# Designing a minibinder for a PC4 domain protein

The binder covers a patch of strands and neighboring loops, where aromatic side chains lie among charged ones. This surface belongs to the target, a transcriptional coactivator p15 (PC4) C-terminal domain-containing protein from Eubacteriales.

Target sequence: MTDRNFEIKETLAVLPVQRPGGWQKELNLASWYGKEPVYDLREWNEDHSRMSKGITLTKDELSILRKKLQEVEL

The binder is a helical minibinder of 91 residues.

Starting sequence: NSEIERFLKVADEVQEGLEKIAEKSDDPDTLEIAFMFAQLIEDVKEAIEEGNKEEQREILSELIEDASELAKISKEAAEKLQELIELLRKL

Co-folded model of the target and the binder:
């Protein structure tokens, strides 16, 4: 049932700040249940066999975030 | 054992409900919730098959903690999940 239910279409960014167990944060373009792809920010283990809880963004939401981050001093 | 068989029957019912939710929805938040609960149920089935009591208890705790998220997308599924939780407590 769940084996066809999540697919990474493209990895847009890997944030290489390592965590215990080799987990890294990734921003992926991904599809839940074969639906329209969305942008997905969550942690993955090294072989992508395990995922954390995360946040899904639409294209419009990610576009807004991109514009706002240009205004932020890091 | 009949308790495991009862658990598996209810687990299948919850998973069927989650599939119907995912089939009908295009909302990514709804789809993520359905996916995560379907995954938890598959994981606990595997833990039961392996006799892994520690994993069973960890997943039970996560089901309880997250149950309100399922209620946001389906009251019927959340009610069935409560039945599954009670059966899992007995295992």
């Amino acid at each position: 049932m769940t084996d066809r239910n999540f697919e990474i279409k493209e990895t847009l960014a890997v944030l290489p700040v390592q965590r215990p167990g080799g987990w890294q944060k990734e921003l992926n373009l991904a599809s839940w249940y074969g639906k329209e792809p969305v942008y997905d920010l969550r942690e993955w283990n090294e072989d992508h066999s395990r995922m954390s809880k995360g946040i899904t963004l639409t294209k419009d939401e990610l576009s807004i975030l991109r514009k706002k981050l240009q205004e932020v001093e890091l | 054992n009949s308790e495991i068989e009862r658990f598996l029957k209810v687990a299948d019912e919850v998973q069927e409900g989650l599939e119907k939710i995912a089939e009908k929805s295009d909302d990514p938040d709804t789809l993520e919730i359905a996916f995560m609960f379907a995954q938890l149920i598959e994981d606990v089935k595997e833990a039961i098959e392996e006799g892994n009591k520690e994993e069973q208890r960890e997943i039970l705790s996560e089901l309880i903690e997250d149950a309100s998220e399922l209620a946001k997308i389906s009251k019927e599924a959340a009610e069935k999940l409560q039945e599954l939780i009670e059966l899992l407590r007995k295992l």

Nothing here is measured; every structure and outcome is a computed prediction. Each candidate is made from, and compared with, the best design so far, called the parent sequence. All changes are to the binder.

## Candidate 1

Problem: Assume A22R and F35L are introduced. Is binding predicted to drop?

Solution: Yes, it is predicted to drop sharply. In the parent sequence, A22 in helix 1 rests against target Y33 and makes a backbone hydrogen bond with target K35. F35 in helix 2 nestles among target N5, F6, W32, Y33 and M51. The candidate cannot be placed reliably on the target. Arginine may crowd its site, or leucine may fill the aromatic patch poorly.

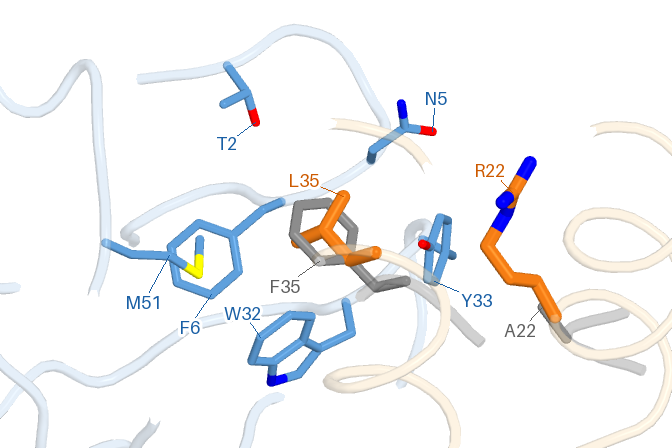
F35L and A22R near target F6, W32, Y33 and M51, with old side chains in gray, new ones in orange and target residues in blue. These views use one predicted model apiece and draw its polar contacts as dashes; some don't hold up in repeat predictions, and the text doesn't count them.

## Candidate 2

Problem: Can you tell whether binding gets worse or better with L31Q?

Solution: Worse, most likely. L31 in helix 2 lies against target W32, Y33 and K35. Glutamine loses Y33, and binder A22, S25 and D26 lose their polar links to target K35. A polar amide probably suits this largely nonpolar spot less well.

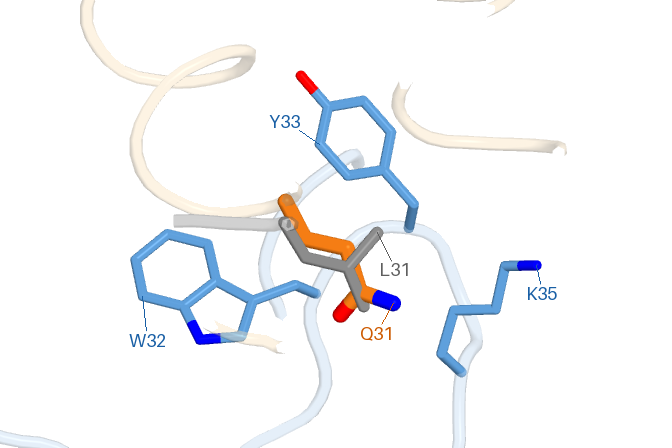
L31Q beside target W32, Y33 and K35.

## Candidate 3

Problem: What happens to binding when the binder carries E19K, E23K, D26T and E32N?

Solution: Binding probably deteriorates badly. Originally, E19 has no lasting contact, E23 makes a backbone hydrogen bond with target K35, and D26 and E32 form salt bridges with target K35 and R42, respectively. No dependable binding arrangement emerges for the candidate. Removing acids and adding lysines plausibly disfavors this basic surface, though no single change can be blamed.

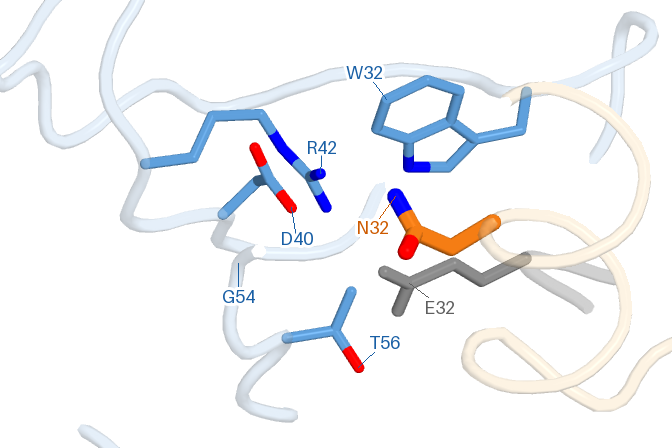
E32N with target W32, D40 and R42.

## Candidate 4

Problem: Relative to the parent sequence, would E19W and P28W be expected to raise or lower binding?

Solution: Lower it greatly, most likely. P28 in helix 2 meets target V38 and T56. Tryptophan there also reaches target W32, while the new W19 finds target R4. The binder shifts and gains contacts elsewhere, but its F35 leaves target N5 and F6, and its A22 loses the bond to target K35. The bulky rings may displace a better fit.

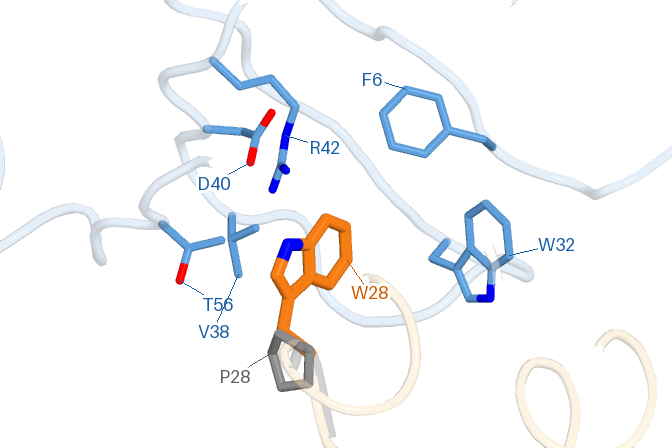
P28W near target W32, V38 and T56, with the old binder laid onto the new pose.

## Candidate 5

Problem: Assume L31I is introduced. Is binding predicted to drop?

Solution: Yes, it is predicted to drop. Like glutamine, isoleucine keeps target W32 and K35 but loses Y33. Despite new contacts elsewhere, binder D26 loses its salt bridge and binder F35 its backbone hydrogen bond with target Y33. Isoleucine is as hydrophobic as leucine but branches nearer the backbone, so shape seems to matter here.

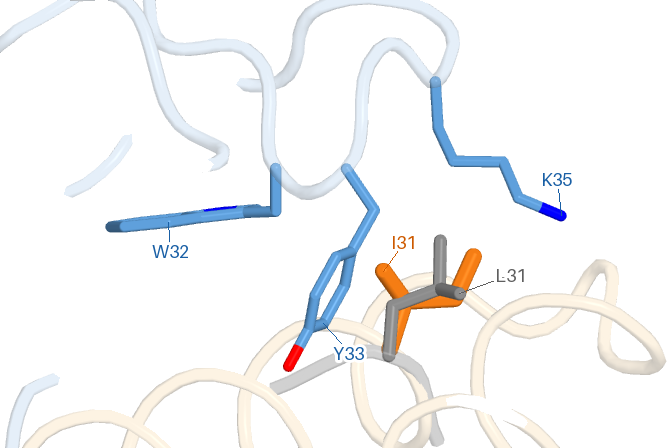
L31I beside target W32, Y33 and K35.

## Candidate 6

Problem: Does binding get worse or better with A22K and A34N?

Solution: Much worse, most likely. Both alanines, one in helix 1 and one in helix 2, sit against target Y33. With the replacements, the binder's position becomes uncertain. Larger polar side chains may fit badly around that ring, but either change could be responsible.

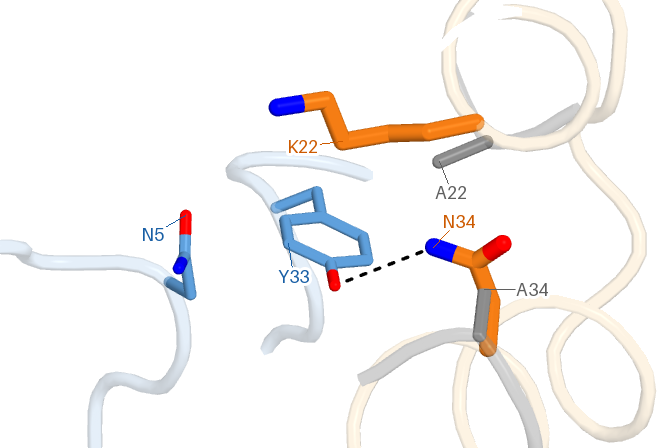
A22K and A34N with target N5 and Y33.

## Candidate 7

Problem: What happens to binding with E19L, A22L, S25R and F35Q?

Solution: Binding probably deteriorates severely. The changes reach binder A22 beside target Y33, the loop residue S25 that bonds to target K35, and the extensively engaged F35. The modelled complex is too uncertain to read contacts from. Losing the aromatic ring is a plausible cause, but the other changes may contribute.

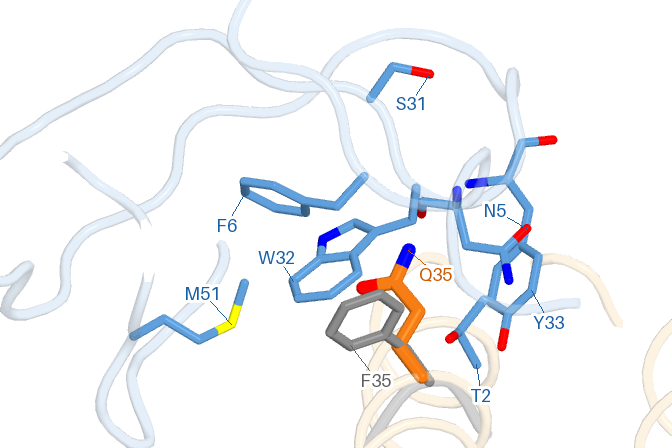
F35Q near target F6, W32, Y33 and M51, with the candidate laid onto the earlier design's pose.

## Candidate 8

Problem: Would D26N be expected to raise or lower binding?

Solution: Neither; it would likely leave binding about unchanged. D26, in the loop after helix 1, pairs with target K35, which neutral asparagine only grazes. The salt bridge appears dispensable, so its loss alone probably does not explain the results at binder position 31.

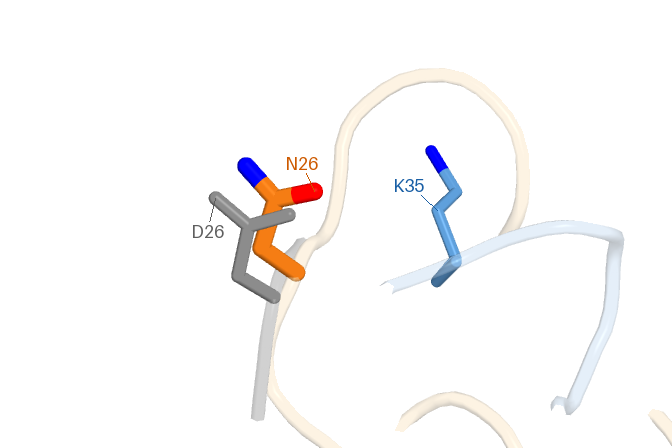
D26N beside target K35.

## Candidate 9

Problem: Assume A22V and F35Y are introduced. Is binding predicted to drop?

Solution: No, it is predicted to rise, and this becomes the parent sequence. Both new residues keep their predecessors' partners, while binder E23 loses its bond to target K35. Valine adds a little nonpolar bulk beside target Y33, and tyrosine retains an aromatic ring while adding a hydroxyl. The fit may be snugger, but the contacts neither explain the gain nor show which change supplies it.

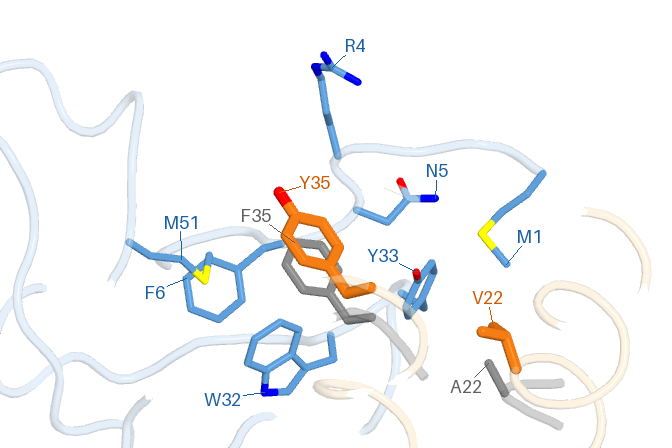
F35Y and A22V with target N5, F6, W32, Y33 and M51.

## Candidate 10

Problem: Does binding get worse or better with E42D?

Solution: Most likely neither. Binder E42 in helix 2 has no persistent partner, and the shorter aspartate merely brushes target M1. The parent sequence stays.

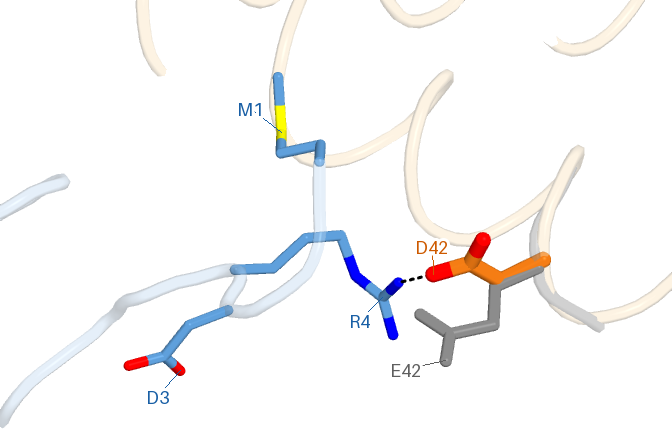
E42D near target M1, D3 and R4.

## Candidate 11

Problem: What happens to binding with L18G, V22A, E23P and Q39T?

Solution: Binding probably deteriorates. Binder positions 18 and 39 stay clear of the target, alanine keeps valine's partners, and position 23 still only skims target K35. Binder M36, however, loses target M51. Glycine and proline may unsettle helix 1, or valine's bulk may be missed.

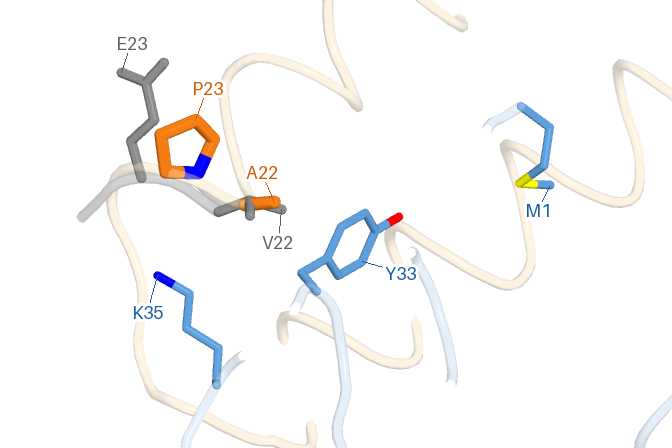
V22A and E23P near target Y33 and K35.

## Candidate 12

Problem: Would Q15I and K45D be expected to raise or lower binding?

Solution: Neither; binding would likely stay level. These positions, in helices 1 and 2, make no sustained contact before or after, which probably explains their tolerance. Neither change is kept.

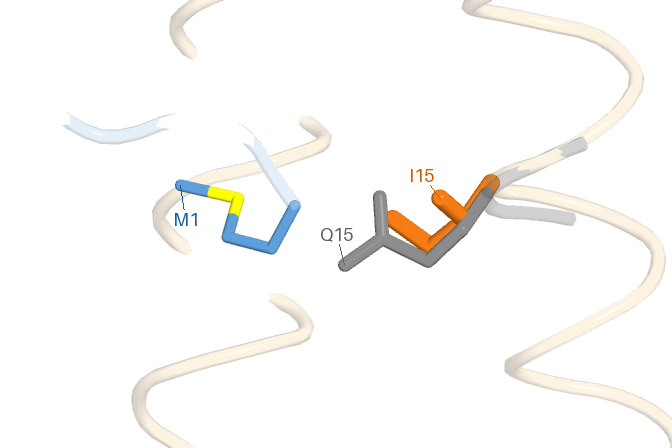
Q15I near target M1.

## Candidate 13

Problem: Assume I33L, F37T, A38G and E42D are introduced. Is binding predicted to drop?

Solution: No, it is predicted to rise, and all four helix 2 changes are carried forward. Binder positions 33 and 37 remain out of contact. Where A38 grazed target Y33, glycine makes a backbone hydrogen bond with target R4, and binder D42 forms a salt bridge with that arginine. Binder Q15, E32 and E65 gain links to target M1, G54 and K53, respectively, although binder Y35 loses its hydrogen bond with target Y33. E42D alone made little predicted difference, so its neighbors may make room for R4.

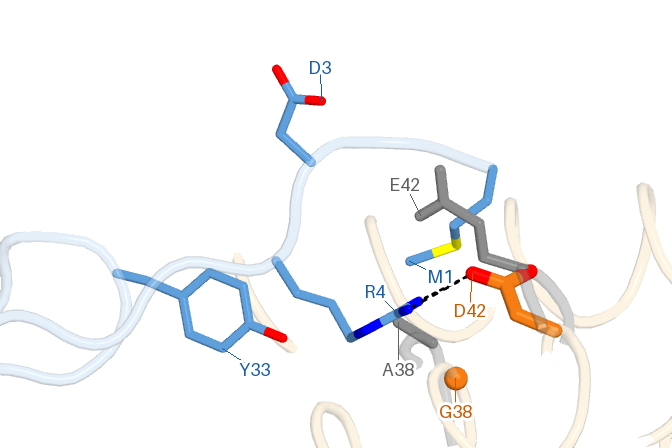
E42D and A38G with target M1, D3, R4 and Y33.

## Candidate 14

Problem: Does binding get worse or better with E23N and S25P?

Solution: Worse, most likely. Binder E23 loses its slight contact with target K35, S25 its backbone hydrogen bond and D26 its salt bridge. Proline restricts the backbone and may reshape the loop that receives this lysine, though its effect is not isolated.

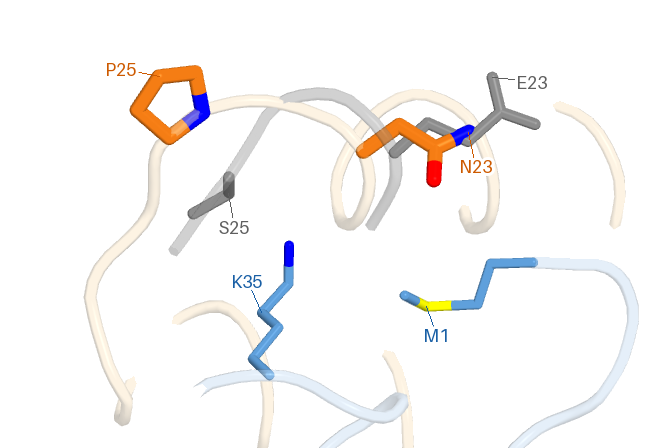
S25P and E23N with target M1 and K35.

## Candidate 15

Problem: What happens to binding when the binder carries E32W?

Solution: Binding probably deteriorates steeply. Binder E32 lies along target W32, pairs with target R42 and hydrogen-bonds to the backbone of target G54. Tryptophan keeps only the contact with target W32. New hydrogen bonds from binder Q15 and D29 to target R4 and T56 apparently cannot replace a well-placed carboxylate.

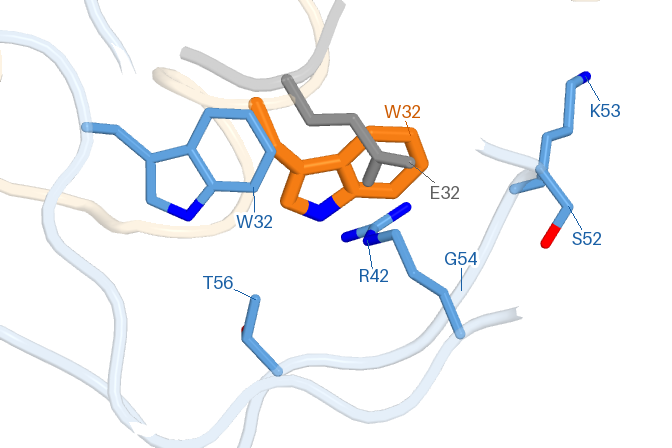
E32W with target W32, R42 and G54.

## Candidate 16

Problem: Would M36L be expected to raise or lower binding?

Solution: Raise it, most likely, so L36 joins the parent sequence. Methionine at this helix 2 position touches target M51; leucine touches both M51 and K53. Its branched, less flexible side chain may fit better against the methionine and the lysine's hydrocarbon stem.

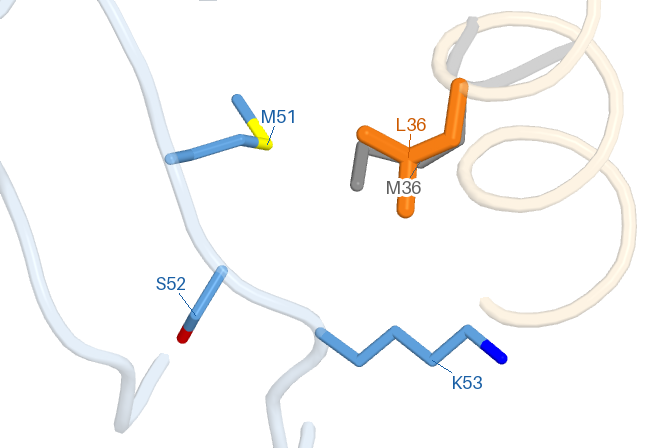
M36L beside target M51, S52 and K53.

## Candidate 17

Problem: Assume P28M and D43E are introduced. Is binding predicted to drop?

Solution: Yes, it is predicted to drop. Binder position 28 trades target T56 for W32, while glutamate keeps aspartate's salt bridge with target R50 and leans against it too. Several polar links appear, but binder L31 leaves target W32 and binder Q39 leaves target R4. Methionine may intrude on L31's space, though the two changes cannot be separated.

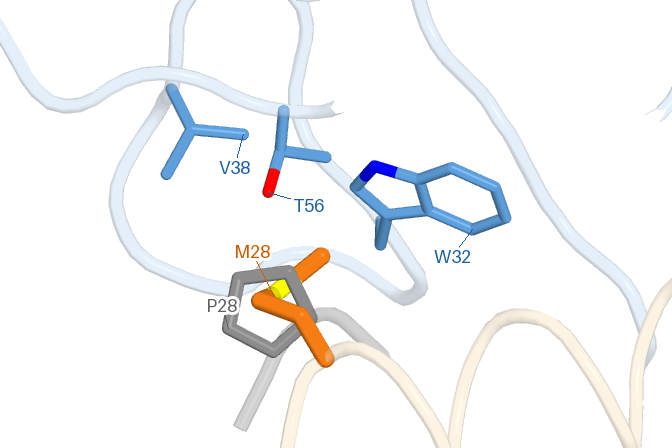
P28M near target W32, V38 and T56.

## Candidate 18

Problem: Does binding get worse or better with E19D, D26E, E32D and E65W?

Solution: Much worse, most likely. Binder D19 meets target M1 more fully, E26 keeps the bridge to target K35, and position 65 in helix 3 still only grazes target K53. Binder D32 retains target W32 and R42, but loses the bond to G54 and sits near the like-charged D40. Binder S25 and Q39 also lose target K35 and R4, respectively. The shorter acid at 32 may be misplaced, though it is not tested alone.

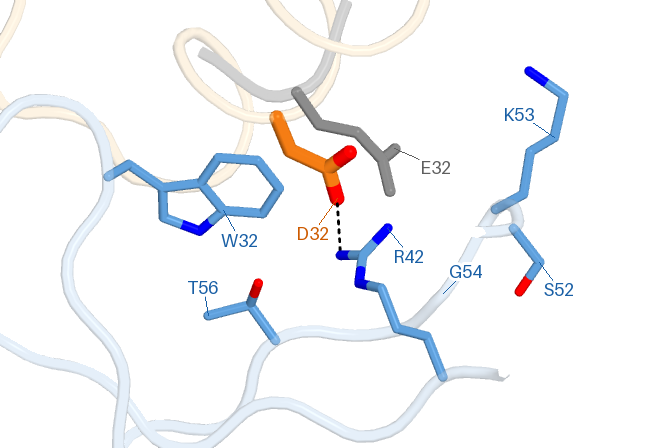
E32D with target W32, R42 and G54.

## The final design

Candidate 16 is the best overall, with a confidently modelled interface and much better predicted binding than the start. It carries A22V, I33L, F35Y, M36L, F37T, A38G and E42D.

Final sequence: NSEIERFLKVADEVQEGLEKIVEKSDDPDTLELAYLTGQLIDDVKEAIEEGNKEEQREILSELIEDASELAKISKEAAEKLQELIELLRKL

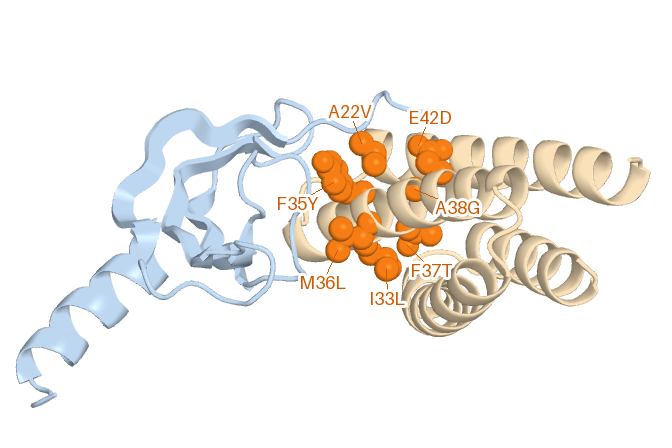
The final complex, with the target in pale blue, the binder in pale orange and side chains that differ from the start as orange spheres.

## What this target wants

The predictions favor a nonpolar center around target F6, W32, Y33 and M51. The binder supplies an aromatic ring at 35, leucines at 31 and 36, and compact residues at 22 and 34. Tyrosine at 35 and valine at 22 are favored as a pair.

Around that center, the predictions favor binder E32 reaching target R42 and G54, G38 and D42 engaging target R4, and a loop whose S25 can bond with target K35. Binder Q39 and D43 meet target R50, while the charge at binder position 26 appears optional.

They disfavor glutamine or isoleucine at binder position 31 and tryptophan at 32. Less certainly, since these come with other changes, they argue against long side chains at 22, bulk at 28, nonaromatic residues at 35, prolines at 23 or 25, and shortening or neutralizing the acid at 32.